The target is the quinol monooxygenase YgiN from Acidobacteriaceae.

Target sequence: MAEVRVIARAVAREDKADELKALLSGLVVPTRAEAGCVYDDLFESNLPGIFVFNELWQSQAHLDAHAASSHFKQIFGKADQILAEPLEVNLLTAVG

Starting minibinder: LRRELKKLKELRALLEKMIKALEEGDEKAFKKLLKEFRKVFKEYLKENMGNVADPRKKADRQFKLVPMTAAVLMHIKVDNRIKDIEAILAQ

Backbone model:
Amino acid sequence: MAEVRVIARAVAREDKADELKALLSGLVVPTRAEAGCVYDDLFESNLPGIFVFNELWQSQAHLDAHAASSHFKQIFGKADQILAEPLEVNLLTAVG
Amino acid sequence: LRRELKKLKELRALLEKMIKALEEGDEKAFKKLLKEFRKVFKEYLKENMGNVADPRKKADRQFKLVPMTAAVLMHIKVDNRIKDIEAILAQ
């Protein structure tokens, strides 16, 4: 089955960058413990309030299970109120 | 608010069925439900553009690329808005 490469971009509302950083940081350890998570790394952009997850999953089914997980729903249930825009999720194919 | 609430409950019900269809691997059911969701979502946005406005093109892309992720995130947003309206109406 084909691995799934994911970039997810989160943008905090004005004055919510530190709160969003703390909230999203709570996803990293639980996500890395999930079946099929090859890696999940959280980065902060040099632009304030912008955060990026860099993820690799063994399959689409594993990514789907991640999205359905209680820790995903708990964190994004809270983040919904402090995100300036919907989480942007892109799938990537290696070209180099 | 009550008209918005009714439409949001319709969207929430569709999203719950879409998530169940994805969990069961029922792609046919998911595609049918997504068509219905798009119709109701278009109506919702026309009626309530300043309240829960997301660009339809961006949402369509997310449902195509990451259907479970898109459905769960949209369900969270819709459910949160329902709770907000219900709290206002209970005052």

Every structure and outcome here is a computed prediction, and none comes from an experiment.

## Round 1: N80L

We begin with N80L, which is predicted to weaken binding. The binder's Asn80, on its fourth helix, hydrogen-bonds to the target's Asp80 and Gly77 backbone. Leucine can only rest against that aspartate, so the lost bonds probably explain the cost.

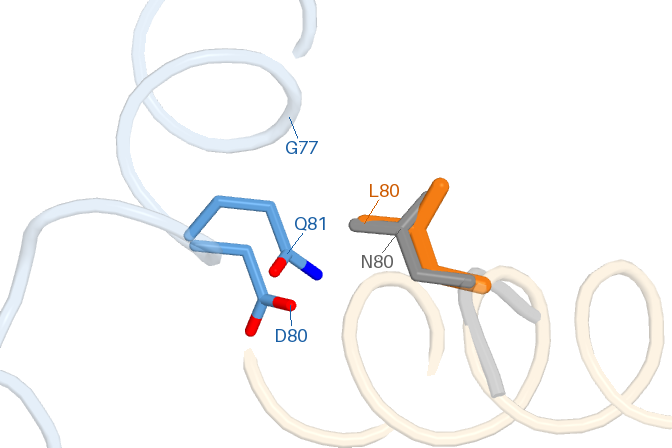
N80L near target Gly77, Asp80 and Gln81, with the old side chain gray, the new one orange and target residues blue. These views use one predicted model apiece and draw its polar contacts as dashes; the text follows the consensus of the predictions, so the two can differ.

## Round 2: N80K

N80K is expected to reduce affinity. You might imagine lysine pairing with the target's Asp80, but it lies against neighboring Gln81 and gives up asparagine's hydrogen bonds. A short amide seems to fit better, so Asn80 stays.

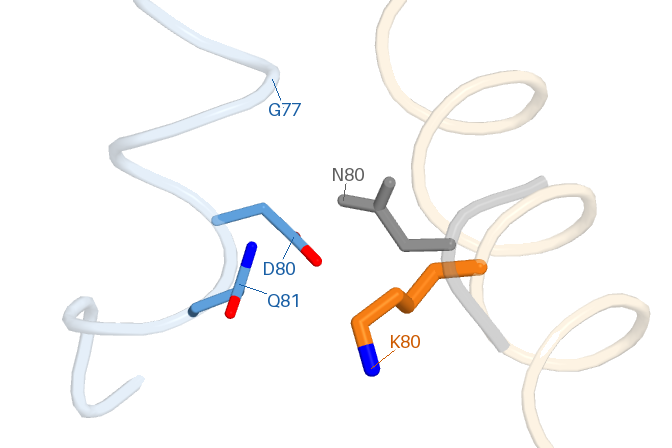
N80K beside target Gly77, Asp80 and Gln81.

## Round 3: A59I

A59I is a predicted gain and becomes the incumbent, our best design so far. Neither alanine nor isoleucine at this spot on the binder's third helix keeps contact with the target. The larger side chain may support the binder's own fold, but the contacts offer no explanation.

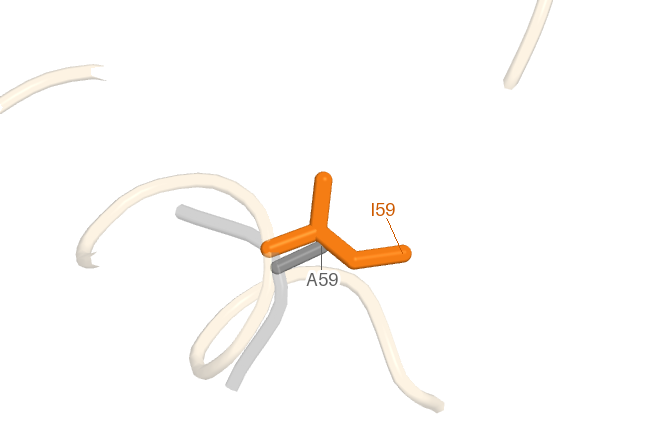
A59I, with no target residue near enough to draw.

## Round 4: L65N and K77H

Together, L65N and K77H are predicted to strengthen binding, and both enter the incumbent. On the third helix, Leu65 only grazes the target's Gln60 and Leu91, whereas asparagine settles against Leu91. On the fourth, Lys77's salt bridge to target Asp80 gives way to a histidine that hydrogen-bonds and packs there. Either mutation could be responsible.

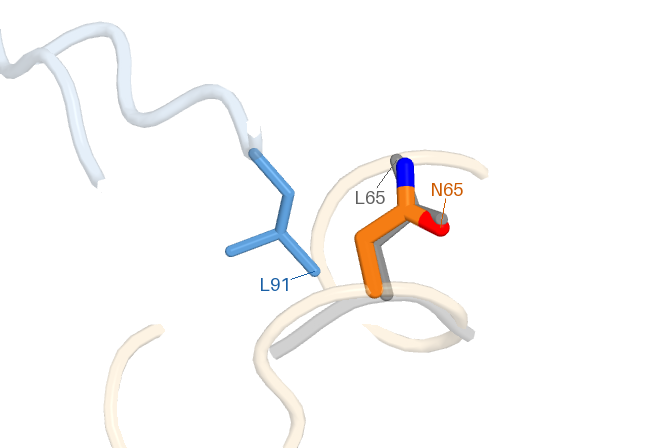
L65N next to target Leu91.

## Round 5: Q62N and T69D

Q62N with T69D is predicted to destabilize the complex severely. The binder's Gln62, on the third helix, lies against target Val89 and hydrogen-bonds to its backbone; the shorter asparagine does neither. On the fourth helix, Thr69 brushes a hydrophobic patch, while aspartate meets target Ala67 and brings negative charge near target Asp64. Lost reach and repulsion may both contribute.

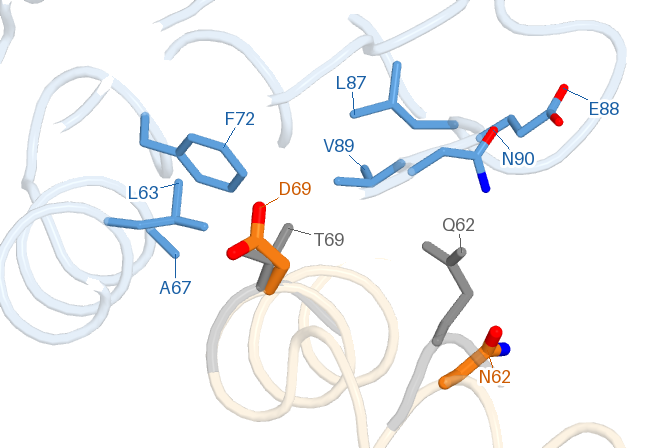
T69D and Q62N with target Leu63, Ala67, Phe72 and Leu87 through Asn90.

## Round 6: P55F and T69I

For P55F with T69I, we get a predicted loss. Phenylalanine on the third helix reaches target Pro86, where the binder's proline had no lasting contact. Isoleucine turns threonine's light touch into packing against target Leu63, Ala67 and Val89. The binder's Asn65 leaves Leu91, however, and the added hydrophobic contact brings no net benefit.

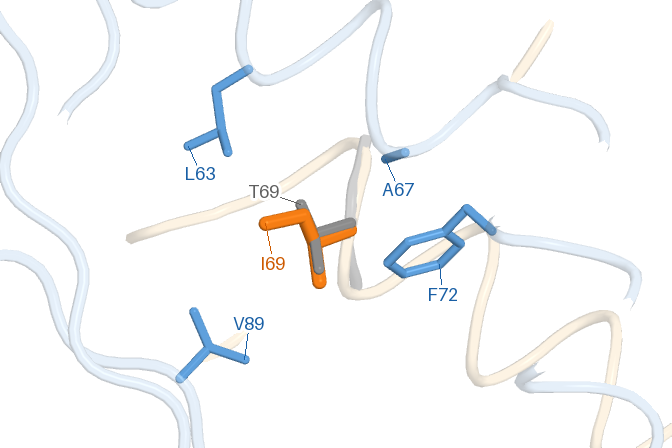
T69I among target Leu63, Ala67, Phe72 and Val89.

## Round 7: T69I

On its own, T69I is predicted to be neutral, so the incumbent stands. Isoleucine again nestles against the target's Leu63, Ala67 and Val89. This points to P55F as the trouble in the previous pair, perhaps because proline helps shape the binder there.

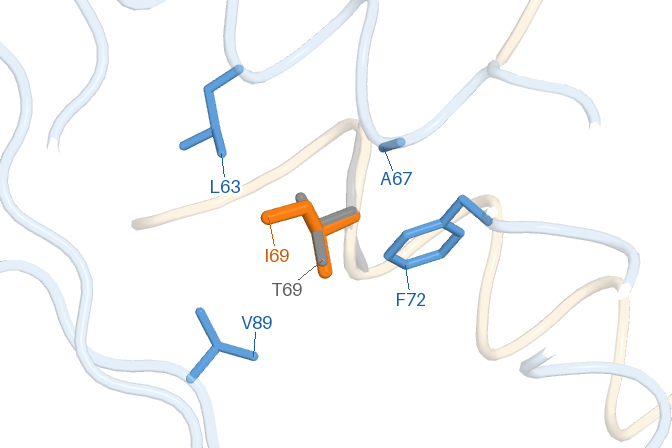
T69I alone, facing target Leu63, Ala67, Phe72 and Val89.

## Round 8: N51E

N51E leaves predicted affinity essentially unchanged and is not kept. The position lies in a binder loop, where neither side chain engages the target, so the added charge presumably matters little.

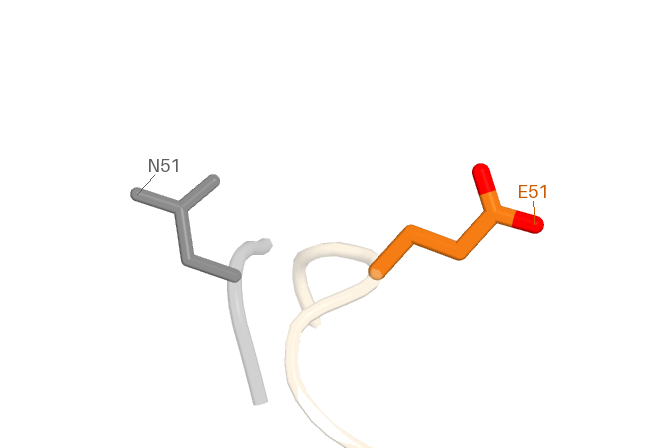
N51E, with the old binder superimposed on the new pose and no target residue within range.

## Round 9: P67L

P67L is expected to reduce affinity sharply. The binder's Pro67 only skims target Gln60, and the leucine variant cannot be placed reliably, so its contacts are unknown. Proline sits at the start of the fourth helix, where its rigid ring may set the backbone's path.

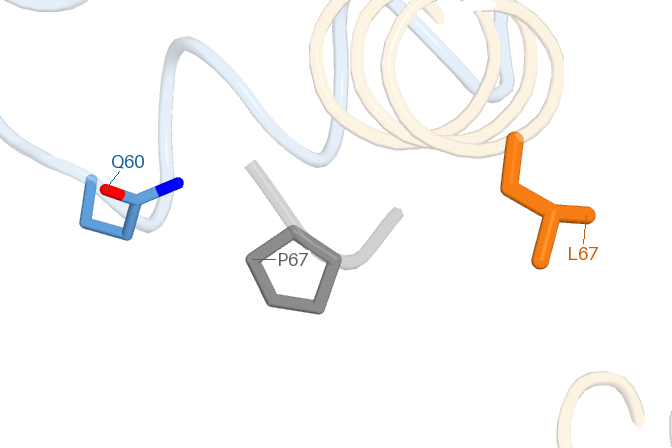
P67L near target Gln60, with the variant superimposed on the earlier design's pose.

## Round 10: M68H

M68H is predicted to be deleterious. Met68, on the binder's fourth helix, lies across the target's Asp64 and Ala67. Histidine keeps only Asp64, and the binder's Asn65 slips off Leu91. The small polar ring may cover this stretch of target helix less well.

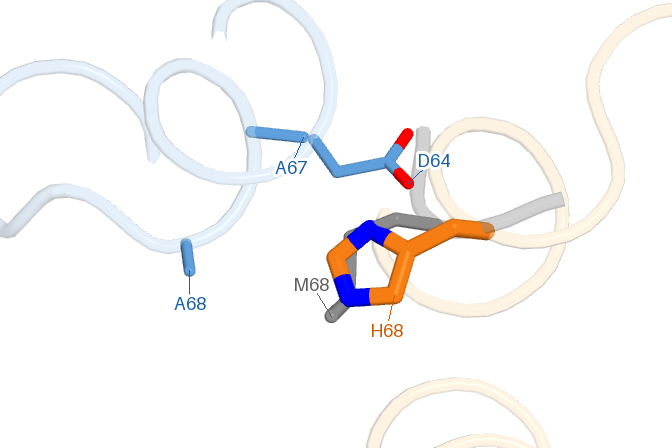
M68H opposite target Asp64, Ala67 and Ala68.

## Round 11: K64E

With K64E, predicted binding holds level, and the incumbent remains. This third-helix position makes no sustained target contact as lysine or glutamate, which is probably why it tolerates a charge reversal.

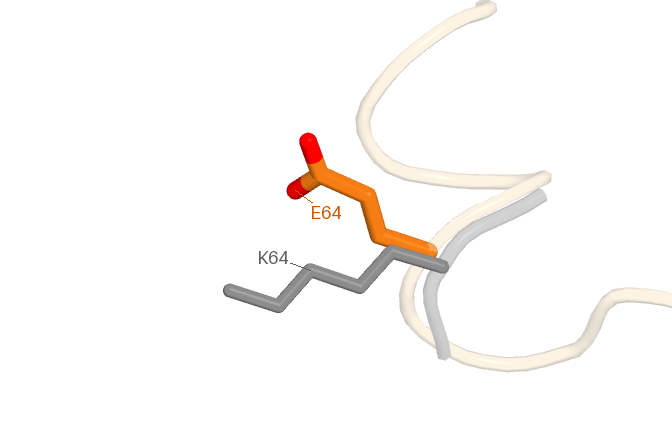
K64E, with no target residue close enough to show.

## Round 12: L73I and N80K

L73I with N80K gives a large predicted loss. On the fourth helix, isoleucine keeps leucine's partners, the target's Phe72, Phe76 and Leu87. Lysine again trades Asn80's hydrogen bonds for contact with target Gln81, and a new salt bridge from binder Lys58 to target Glu88 does not compensate. N80K alone cost less, on an earlier incumbent, so isoleucine's branching may add to the damage.

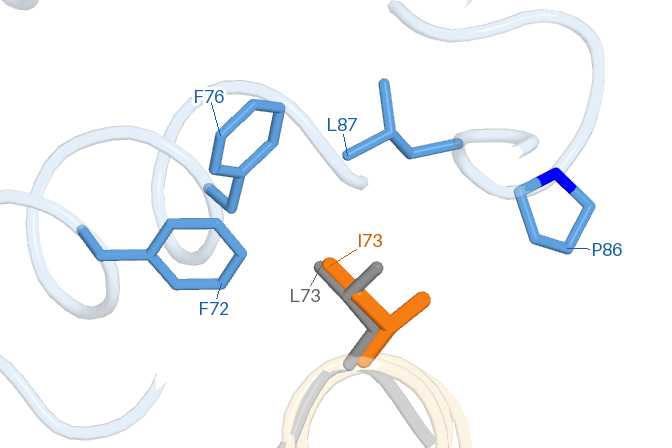
L73I against target Phe72, Phe76, Pro86 and Leu87.

## Round 13: T69S and N80L

Combining T69S and N80L is predicted to weaken binding greatly. Serine retreats from the hydrophobic patch, only brushing target Ala67, while leucine again forfeits the hydrogen bonds to target Gly77 and Asp80. Losing threonine's methyl group may compound the known cost of N80L, though serine is not tried alone.

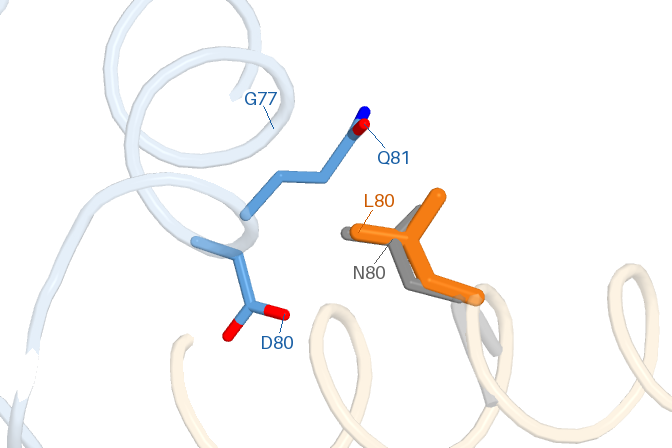
N80L alongside target Gly77, Asp80 and Gln81.

## Round 14: P67Y and T69M

P67Y with T69M is predicted to be strongly deleterious. Tyrosine finds no stable partner, while methionine packs against target Leu63, Ala67, Phe72 and Val89. Meanwhile, the binder's Gln62 loses its backbone hydrogen bond to Val89, and its loop residue Val66 loses contact with that same valine. Removing proline or crowding the patch could each be the cause.

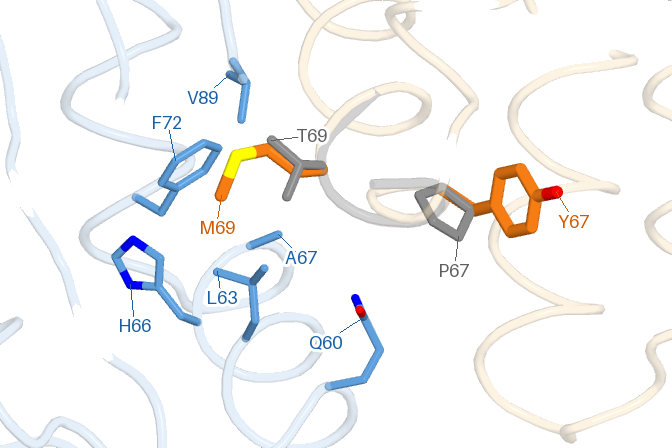
T69M and P67Y with target Gln60, Leu63, His66, Ala67, Phe72 and Val89.

## Round 15: I76E

A steep predicted loss follows from I76E. The binder's Ile76, on the fourth helix, rests on the target's Phe76 and Asp80, whereas glutamate touches only Gly77. A negative charge is probably a poor match for both the aromatic ring and the acid.

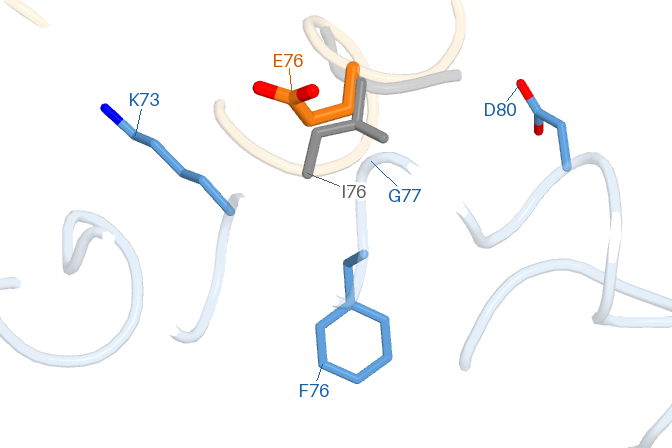
I76E near target Lys73, Phe76, Gly77 and Asp80.

## Round 16: N65I

N65I is predicted to be neutral and is not carried forward. Isoleucine leans on target Leu91 as asparagine does, suggesting that this contact has no particular need for a polar group.

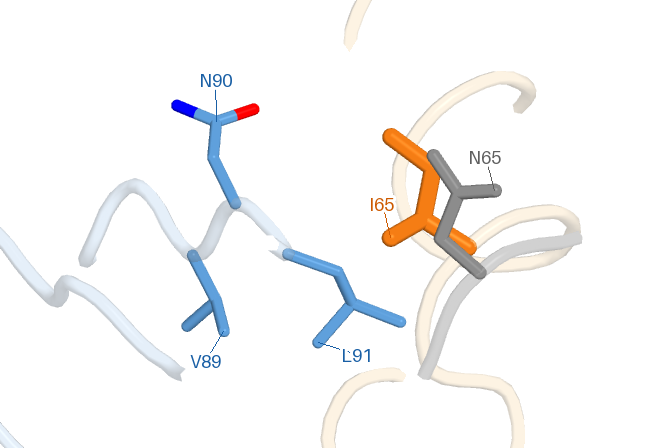
N65I beside target Val89, Asn90 and Leu91.

## Round 17: M68Y

M68Y makes no real difference to expected affinity, so methionine stays. Tyrosine covers target Asp64 and Ala67 and extends to Ala68. The binder's Asn65 leaves Leu91, as it did with histidine at 68, so histidine's penalty more plausibly reflects its poorer coverage around Ala67.

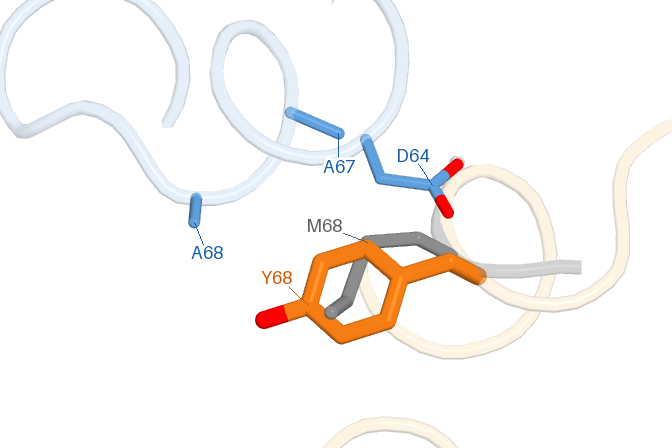
M68Y across target Asp64, Ala67 and Ala68.

## Round 18: P67D

P67D is predicted to destabilize the complex markedly. Aspartate loses proline's faint touch on target Gln60 and gains no partner. Elsewhere, the binder's Pro55 and Ile59 meet target Pro86, and its Lys58 pairs with target Glu85, hinting at a shifted pose. As with leucine and tyrosine, the likely problem is losing proline's backbone constraint.

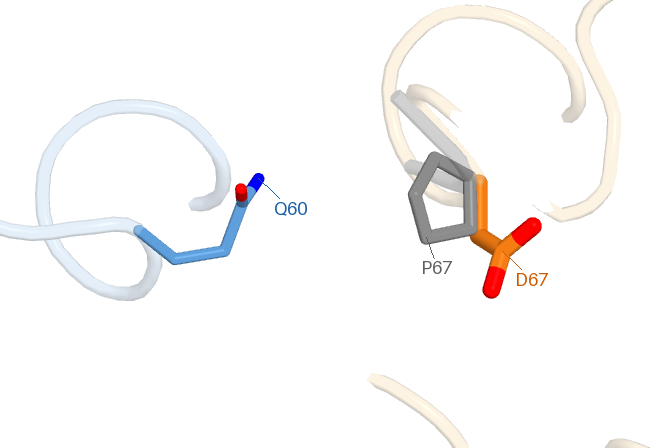
P67D near target Gln60.

## What the target wants

The best design is the incumbent from round 4, carrying A59I, L65N and K77H. It is predicted to bind more strongly than the starting design, with a confidently modelled interface.

Final minibinder: LRRELKKLKELRALLEKMIKALEEGDEKAFKKLLKEFRKVFKEYLKENMGNVADPRKKIDRQFKNVPMTAAVLMHIHVDNRIKDIEAILAQ

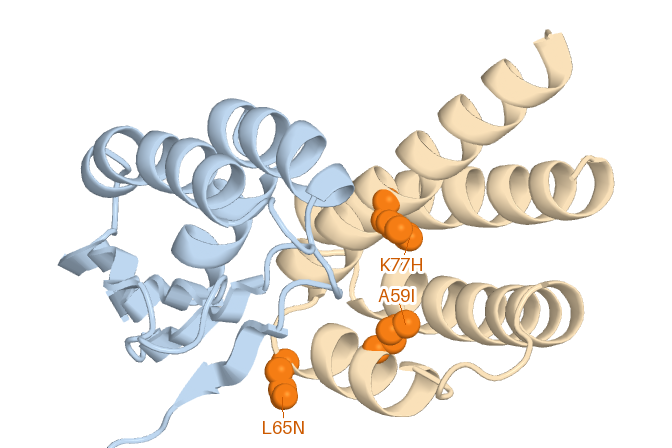
The final complex, with the target pale blue, the binder pale orange and the side chains that differ from the start as orange spheres.

The predictions favor a hydrophobic face on the binder's fourth helix, with Val72, Leu73 and Ile76 covering the target's Phe72, Phe76 and Leu87, and methionine or tyrosine at 68 spanning target Asp64 and Ala67. They favor hydrogen bonding at either end: binder Gln62 to the target's Val89 backbone, and binder Asn80 to target Gly77 and Asp80. The binder's His77 also bonds to that aspartate, though its benefit is not separated from that of L65N. Binder Val66 covers the target's Val89 and Leu91, helped at Leu91 by asparagine or isoleucine at 65.

In the binder, the predictions also favor Ile59, Pro67 and probably Pro55, despite little direct contact, and accept threonine or isoleucine at 69. They argue against replacing Pro67, against leucine or lysine at 80, histidine at 68 and glutamate at 76, and, less certainly, against aspartate at 69 or a shorter side chain at 62.